Variants of a minibinder against a Rhodovulum polyketide cyclase family protein

The target is a polyketide cyclase / dehydrase and lipid transport protein from Rhodovulum.

Target sequence: MDRFVIDHAAPVRTVAHELIPASRERVWHTLTDFERWPAWNDTIRGVRQIGPLAHGSVLIWTDAHGLTLIAQIARLEPCACIGWIGQAGEVQAGYLLTLIEKGDATLASVEASVASGLARQLPGLTERALNAALRRGLAALGRESVRRSA

Starting binder sequence: MSPEERRRLERLIDSEFKFFALPDVVRLAREAGELDEILRRIARAMVKVIRRYLPGARREEVRRAFLKFFAKLPPSPEYEQLKRELLRALEE

Folding the sequences together gives this model.
Amino acid sequence: MDRFVIDHAAPVRTVAHELIPASRERVWHTLTDFERWPAWNDTIRGVRQIGPLAHGSVLIWTDAHGLTLIAQIARLEPCACIGWIGQAGEVQAGYLLTLIEKGDATLASVEASVASGLARQLPGLTERALNAALRRGLAALGRESVRRSA
Amino acid sequence: MSPEERRRLERLIDSEFKFFALPDVVRLAREAGELDEILRRIARAMVKVIRRYLPGARREEVRRAFLKFFAKLPPSPEYEQLKRELLRALEE
Repeated sequence: MDRFVIDHAAPVRTVAHELIPASRERVWHTLTDFERWPAWNDTIRGVRQIGPLAHGSVLIWTDAHGLTLIAQIARLEPCACIGWIGQAGEVQAGYLLTLIEKGDATLASVEASVASGLARQLPGLTERALNAALRRGLAALGRESVRRSA
Repeated sequence: MSPEERRRLERLIDSEFKFFALPDVVRLAREAGELDEILRRIARAMVKVIRRYLPGARREEVRRAFLKFFAKLPPSPEYEQLKRELLRALEE
């Protein structure tokens, strides 16, 4: 049984969507090719995958500024859904991506939750910034998935 | 402050700013023409977080931890401004 990725009691939760003109399988393979993310997502400097693409494996994310997040895959349904949970001290974040086939295209959705001191103090600002980051990530995923489909 | 408390303070600052999506906040604030106010709000909020979780942390220890955090980042005018606002918020 998969763990809950999204903390519904978190002070900040947001969701973004993108209709990607690429097959679900292509989007999935682009999305889960984690160590190649820096080549097409300019907000990520590196991703290190420790273990196979499986529940329980670790993803070490380094953003464009060198800040590192250690996360664990907590949900995985091939070609349909992947989620991971990151924690550092009092901060918890969960990310859940879902892919739904729409004809020859894919509706990609990402939901995120953040529980942190800053999220509690500045929930509106945190939500807007997180949503913008998710939309940028989905747009980048879409562009790369289309590029790989050509 | 004990070495353990210092490490906890440094981890708190590091984790809070990592999960805050600070680069996107700065970009949105600049685009909206609200950078000064938003950086001030972030600074005050971060000081409140520290005081809530580590009420025994002295001002000079918090100051040093902020400086250590920003020393790890690429320099930018916005991060220098945020650093100044954080140090100012400590005196309030």

All complexes described here are computed models, and the binding outcomes drawn from them are predictions rather than measurements.

The first trial applies E16A and I38A to the starting design, the initial baseline. In the binder's first helix, Glu16 touches target Val91 and Ser116 and hydrogen bonds to the backbone of Gly117 and Leu118; in its third, Ile38 meets target Leu125. The double change is predicted to hurt binding. Ala16 reaches only target Leu118, and Ala38 has no lasting contact. The missing hydrogen bonds are a plausible cause, although the two mutations cannot be separated.

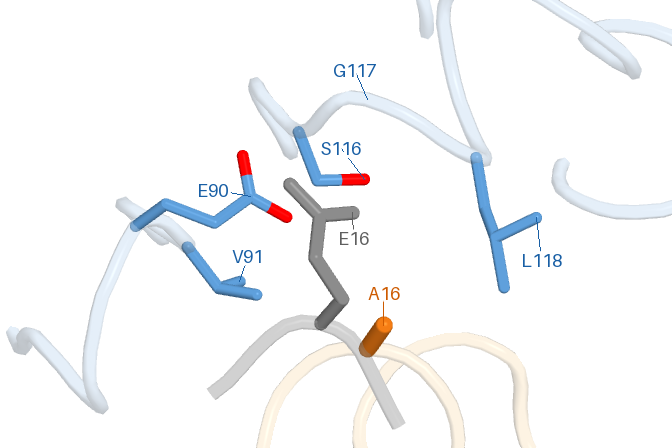
E16A near target Val91, Ser116, Gly117 and Leu118, with the old side chain gray, the new one orange and target residues blue. Each close-up shows one of several predicted models, with close polar atoms joined by dashes; the description keeps to bonds found in a majority of the models.

The second trial, R27E, reverses a charge in the binder's second helix, where Arg27 lies near the similarly positive target Arg136. There is reason to expect that binding becomes neither stronger nor weaker, and the baseline stays. Glu27 finds no stable partner, which suggests that the original repulsion costs little.

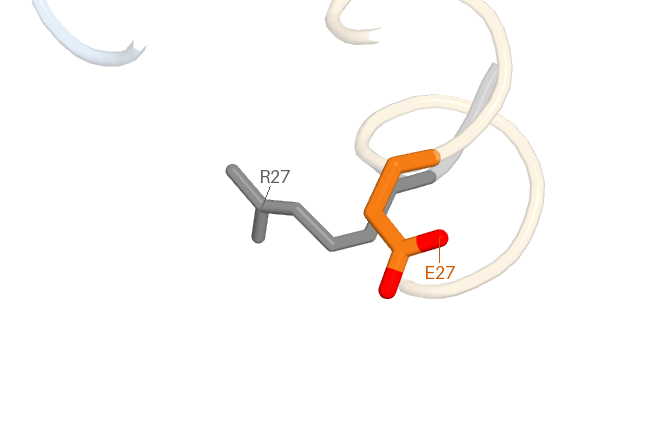
R27E, with the old binder laid onto the new pose and no target residue close enough to draw.

In the third trial, A45W enlarges Ala45, which rests in the binder's third helix against target Gln121 and Leu122. The mutation is expected to weaken binding. Trp45 keeps those neighbours and binder Arg8 gains a salt bridge to target Glu90, but binder Asp24 and Val49 part from target Ala133 and Leu118, respectively. The bulky ring probably shifts the binder's seating.

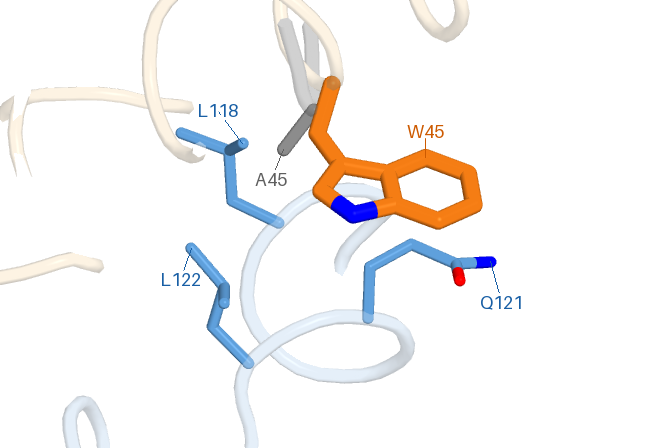
A45W beside target Leu118, Gln121 and Leu122.

The fourth trial combines R8E and I42K. Arg8, in the binder's first helix, only grazes target Glu90, while Ile42, in the third, lies against target Leu125. The pair makes for a far worse binder in the prediction, with no reliable placement from which to read contacts. Burying lysine among leucines and bringing two acids together could each contribute.

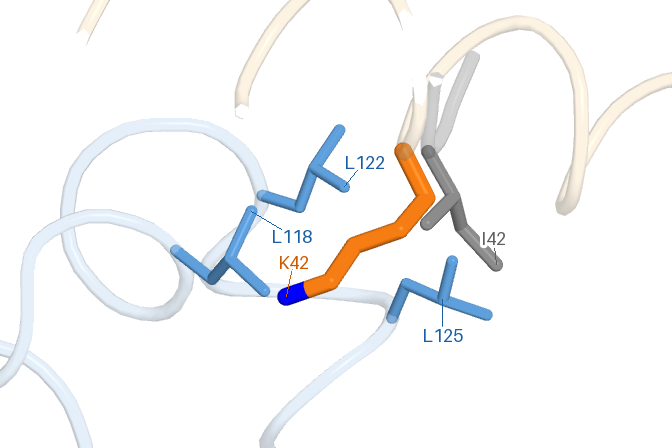
I42K laid onto the earlier design's pose, near target Leu118, Leu122 and Leu125.

The fifth trial, R41Y, replaces the binder's third-helix Arg41, which leans on target Leu122. Predicted binding deteriorates sharply against the baseline. Tyr41 hardly reaches that leucine, but so small a difference in contact does not explain so large a loss.

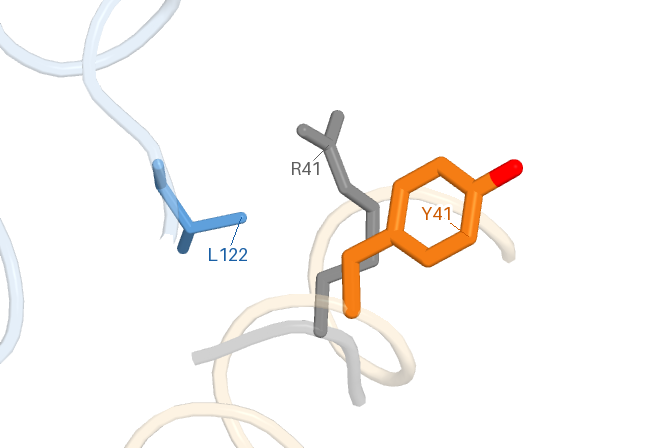
R41Y beside target Leu122.

The sixth trial pairs E16I with I38A, replacing the glutamate bonded to the backbone of target Gly117 and Leu118 and the isoleucine beside target Leu125. In the model, the change hurts binding severely. Ile16 touches only target Leu118, Ala38 has no steady partner, and binder Phe17, Phe20 and Asp24 each lose contacts, though Asp24 gains target Ala132. Since the first trial also contains I38A, isoleucine appears less suitable than alanine at position 16, perhaps because it adds branched bulk without restoring the hydrogen bonds.

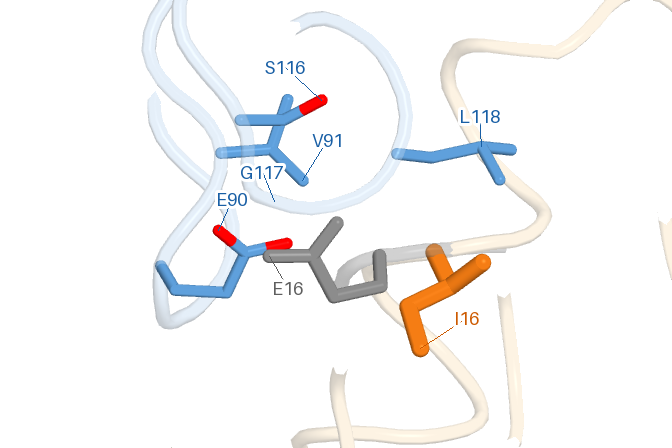
E16I near target Val91, Ser116, Gly117 and Leu118.

The seventh trial introduces P23R in the binder's second helix, where Pro23 contacts target His65. There is reason to expect stronger binding, and the variant becomes the baseline. Arg23 sits near target Arg136, a like charge that cannot explain the gain. Elsewhere, binder Arg8 forms a salt bridge with target Glu90, binder Ser15 reaches target Leu67, and binder Phe19 meets target Tyr95. Replacing the rigid proline may let the first helix settle more closely.

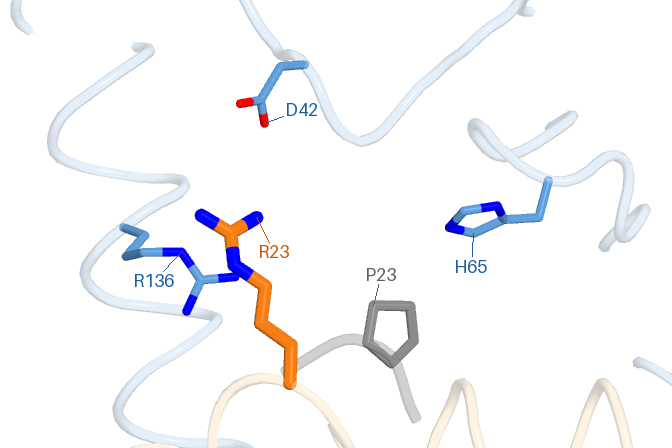
P23R with target Asp42, His65 and Arg136.

In the eighth trial, F20Y adds a hydroxyl to Phe20, which ends the binder's first helix among target Leu118, Leu122, Leu125 and Thr126. This is expected to weaken binding. Tyr20 loses target Leu122, and the recently gained contacts with target Leu67 and Tyr95 disappear. The longer, polar-tipped side chain probably fits this largely hydrophobic patch less well.

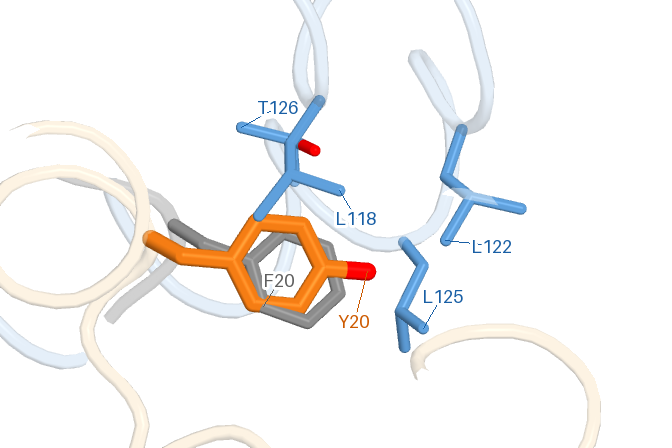
F20Y among target Leu118, Leu122, Leu125 and Thr126.

The ninth trial, F20K, exchanges the same leucine-facing phenylalanine for lysine. Against the target, this is predicted to make for a much worse binder. The model yields no trustworthy arrangement of the complex, so the new contacts are unknown. The cost of removing a charged amine from water is a likely reason.

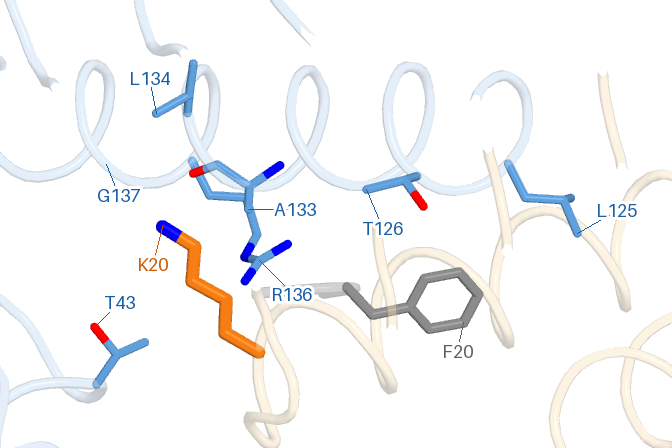
F20K laid onto the earlier design's pose, with target residues including Leu125, Thr126, Ala133 and Arg136.

The tenth trial makes S15A in the binder's first helix. Ser15 touches target Leu67, Ala88 and Val91 and hydrogen bonds to the Ala88 backbone. Computed binding holds about steady, and the baseline keeps serine. Ala15 still meets target Ala88 and Val91, so a small side chain seems sufficient even without the hydrogen bond.

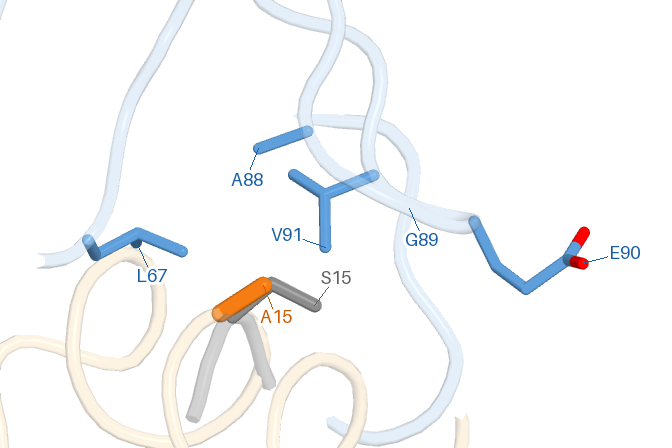
S15A near target Leu67, Ala88 and Val91.

The eleventh trial, F20M, returns to binder Phe20 and its contacts with target Leu118, Leu122, Leu125 and Thr126. The change is predicted to help binding and is carried forward with P23R. Met20 touches only target Leu118 and Leu122, so broader contact is not the explanation. A flexible hydrophobic chain may adapt to the leucines with less strain than a ring.

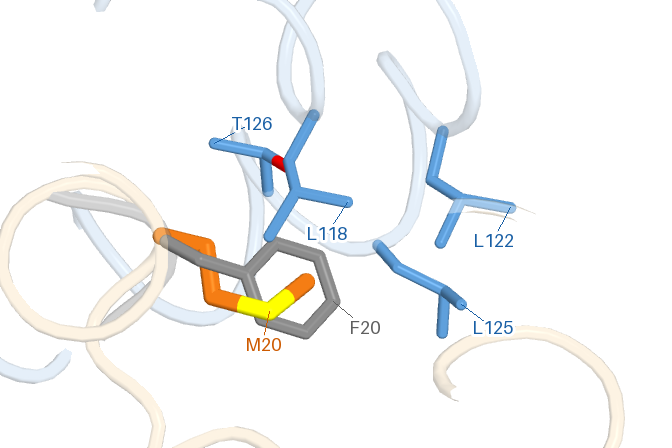
F20M among target Leu118, Leu122, Leu125 and Thr126.

The twelfth trial combines K18Y and I42V. Lys18, in the binder's first helix, touches target Leu67 and forms a salt bridge with target Asp63, while binder Ile42 now rests against target Leu122. There is reason to expect that the pair strengthens binding, and both enter the baseline. Tyr18 gives up the salt bridge but keeps its neighbours and adds target Leu69, and Val42 retains its leucine contact. Binder Asp14 also gains target Leu67, while binder Phe19 loses target Val114. Aromatic packing against leucines may outweigh the lost ion pair, but neither mutation is tested alone.

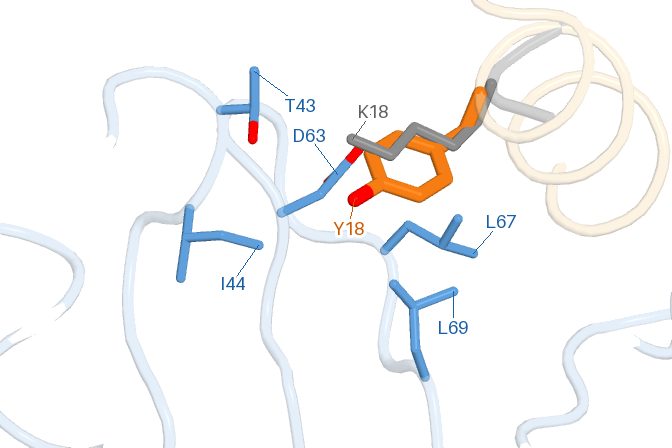
K18Y beside target Asp63, Leu67 and Leu69.

In the thirteenth trial, M20Y replaces binder Met20, whose partner in this baseline is target Leu118. The mutation is expected to weaken binding. Tyr20 adds target Leu125 and Thr126, but binder Val25 and Val42 lose target Ala129 and Leu122, respectively. As in the eighth trial, tyrosine seems to be accommodated at the expense of packing elsewhere.

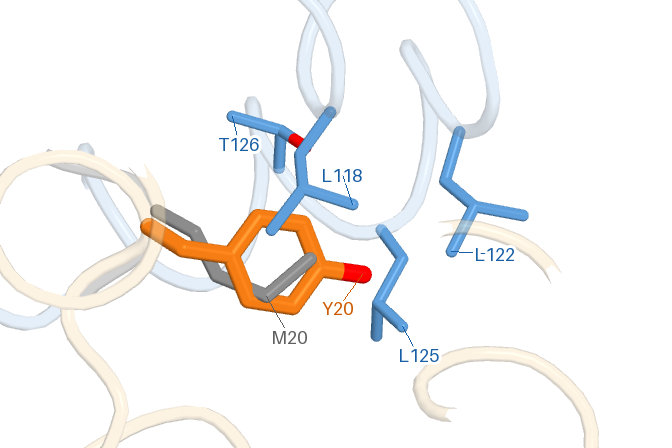
M20Y among target Leu118, Leu122, Leu125 and Thr126.

The fourteenth trial joins M20F with D24E. Binder Met20 touches target Leu118, and Asp24, in the binder's second helix, lies along target Ala129, Ala132 and Ala133 with a salt bridge to Arg136. Together they make for a worse binder in the model. Phe20 regains target Leu122, Leu125 and Thr126, Glu24 keeps the salt bridge, and binder Arg27 replaces Arg23 beside target Arg136. The result agrees with the earlier preference for methionine, leaving the effect of D24E itself uncertain.

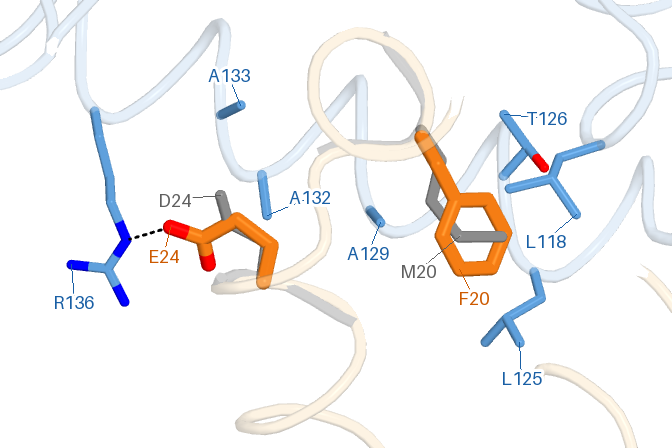
D24E and M20F with target Leu118, Leu125, Thr126, Ala129, Ala132, Ala133 and Arg136.

The fifteenth trial, E16Y, alters binder Glu16, which here hydrogen bonds to target Ser116 and to the backbone of Gly117 and Leu118. Predicted binding deteriorates relative to the baseline. Tyr16 bonds to target Glu90 instead, while binder Arg8 and Leu12 lose their hold on that residue and binder Ser15 loses its bond to target Ala88. Like alanine and isoleucine, tyrosine apparently cannot replace a carboxylate that accepts hydrogen bonds from backbone amides.

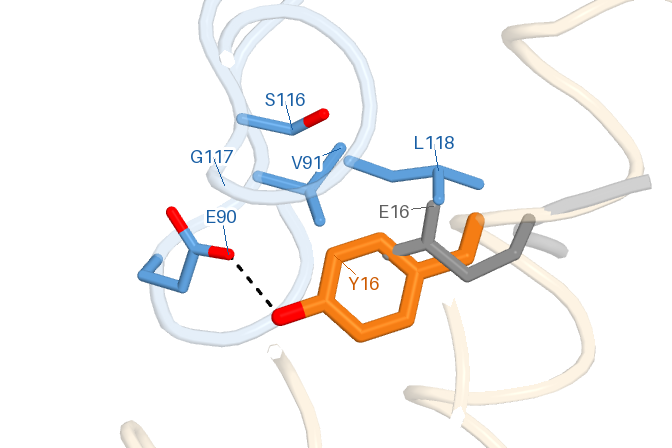
E16Y near target Glu90, Val91, Ser116, Gly117 and Leu118.

The sixteenth trial makes R41W, where binder Arg41 still lies against target Leu122. The change is predicted to be roughly neutral for binding and is not kept. Trp41 only brushes that leucine, and binder Val42 loses contact with it. The contacts do not explain why tryptophan is tolerated when tyrosine fares so poorly, though the baselines differ.

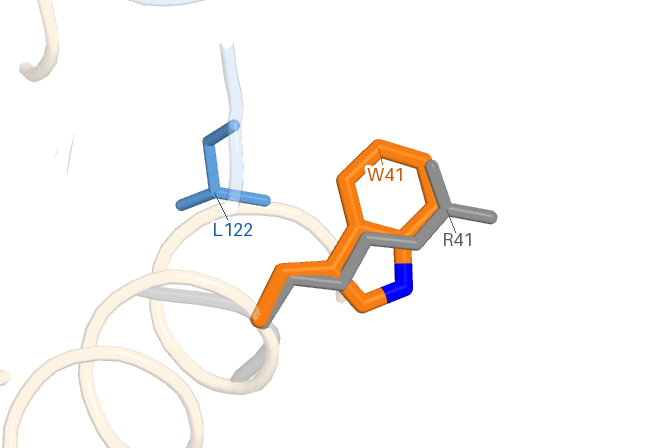
R41W beside target Leu122.

The best design overall comes from the twelfth trial. It carries K18Y, F20M, P23R and I42V, and its predicted binding is far better than that of the starting design.

Final binder sequence: MSPEERRRLERLIDSEFYFMALRDVVRLAREAGELDEILRRVARAMVKVIRRYLPGARREEVRRAFLKFFAKLPPSPEYEQLKRELLRALEE

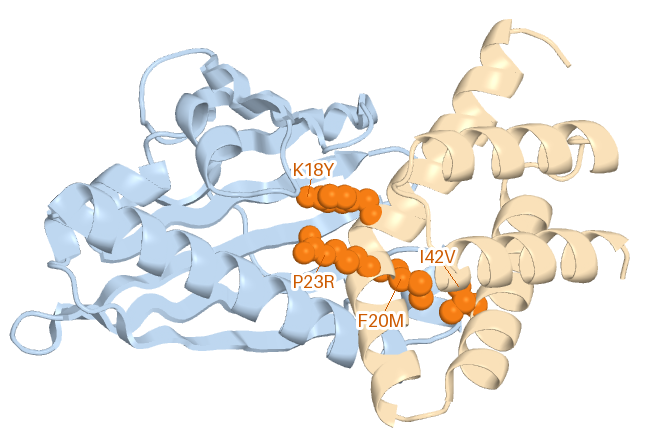
The final complex, with the target pale blue, the binder pale orange and the side chains that differ from the start as orange spheres.

The predictions favor a binder whose first helix carries the centre of the interface. Glutamate at position 16, bonded to target Ser116 and the backbone of Gly117 and Leu118, is preferred to every replacement tried, although only tyrosine is tested alone. Position 20 favors a flexible hydrophobic side chain beside target Leu118, with methionine ahead of phenylalanine, tyrosine behind both and lysine far behind. Binder Tyr18, favored together with Val42, covers target Leu67 and Leu69, while the unvaried Phe19 lies against target Leu69, Val91, Ala93 and Tyr95.

Around this centre, the models prefer arginine to proline at binder position 23, where it finally forms a salt bridge with target Asp42, and they retain binder Asp24 opposite target Arg136. The third helix presents aliphatic residues at positions 38 and 42 and a small one at 45 to target Leu122 and Leu125. Alanine at binder position 15 and glutamate at 27 make little predicted difference. The predictions argue against lysine facing the target's leucines, tryptophan at position 45, tyrosine at 20 or 41, and giving up the backbone hydrogen bonds made by binder Glu16.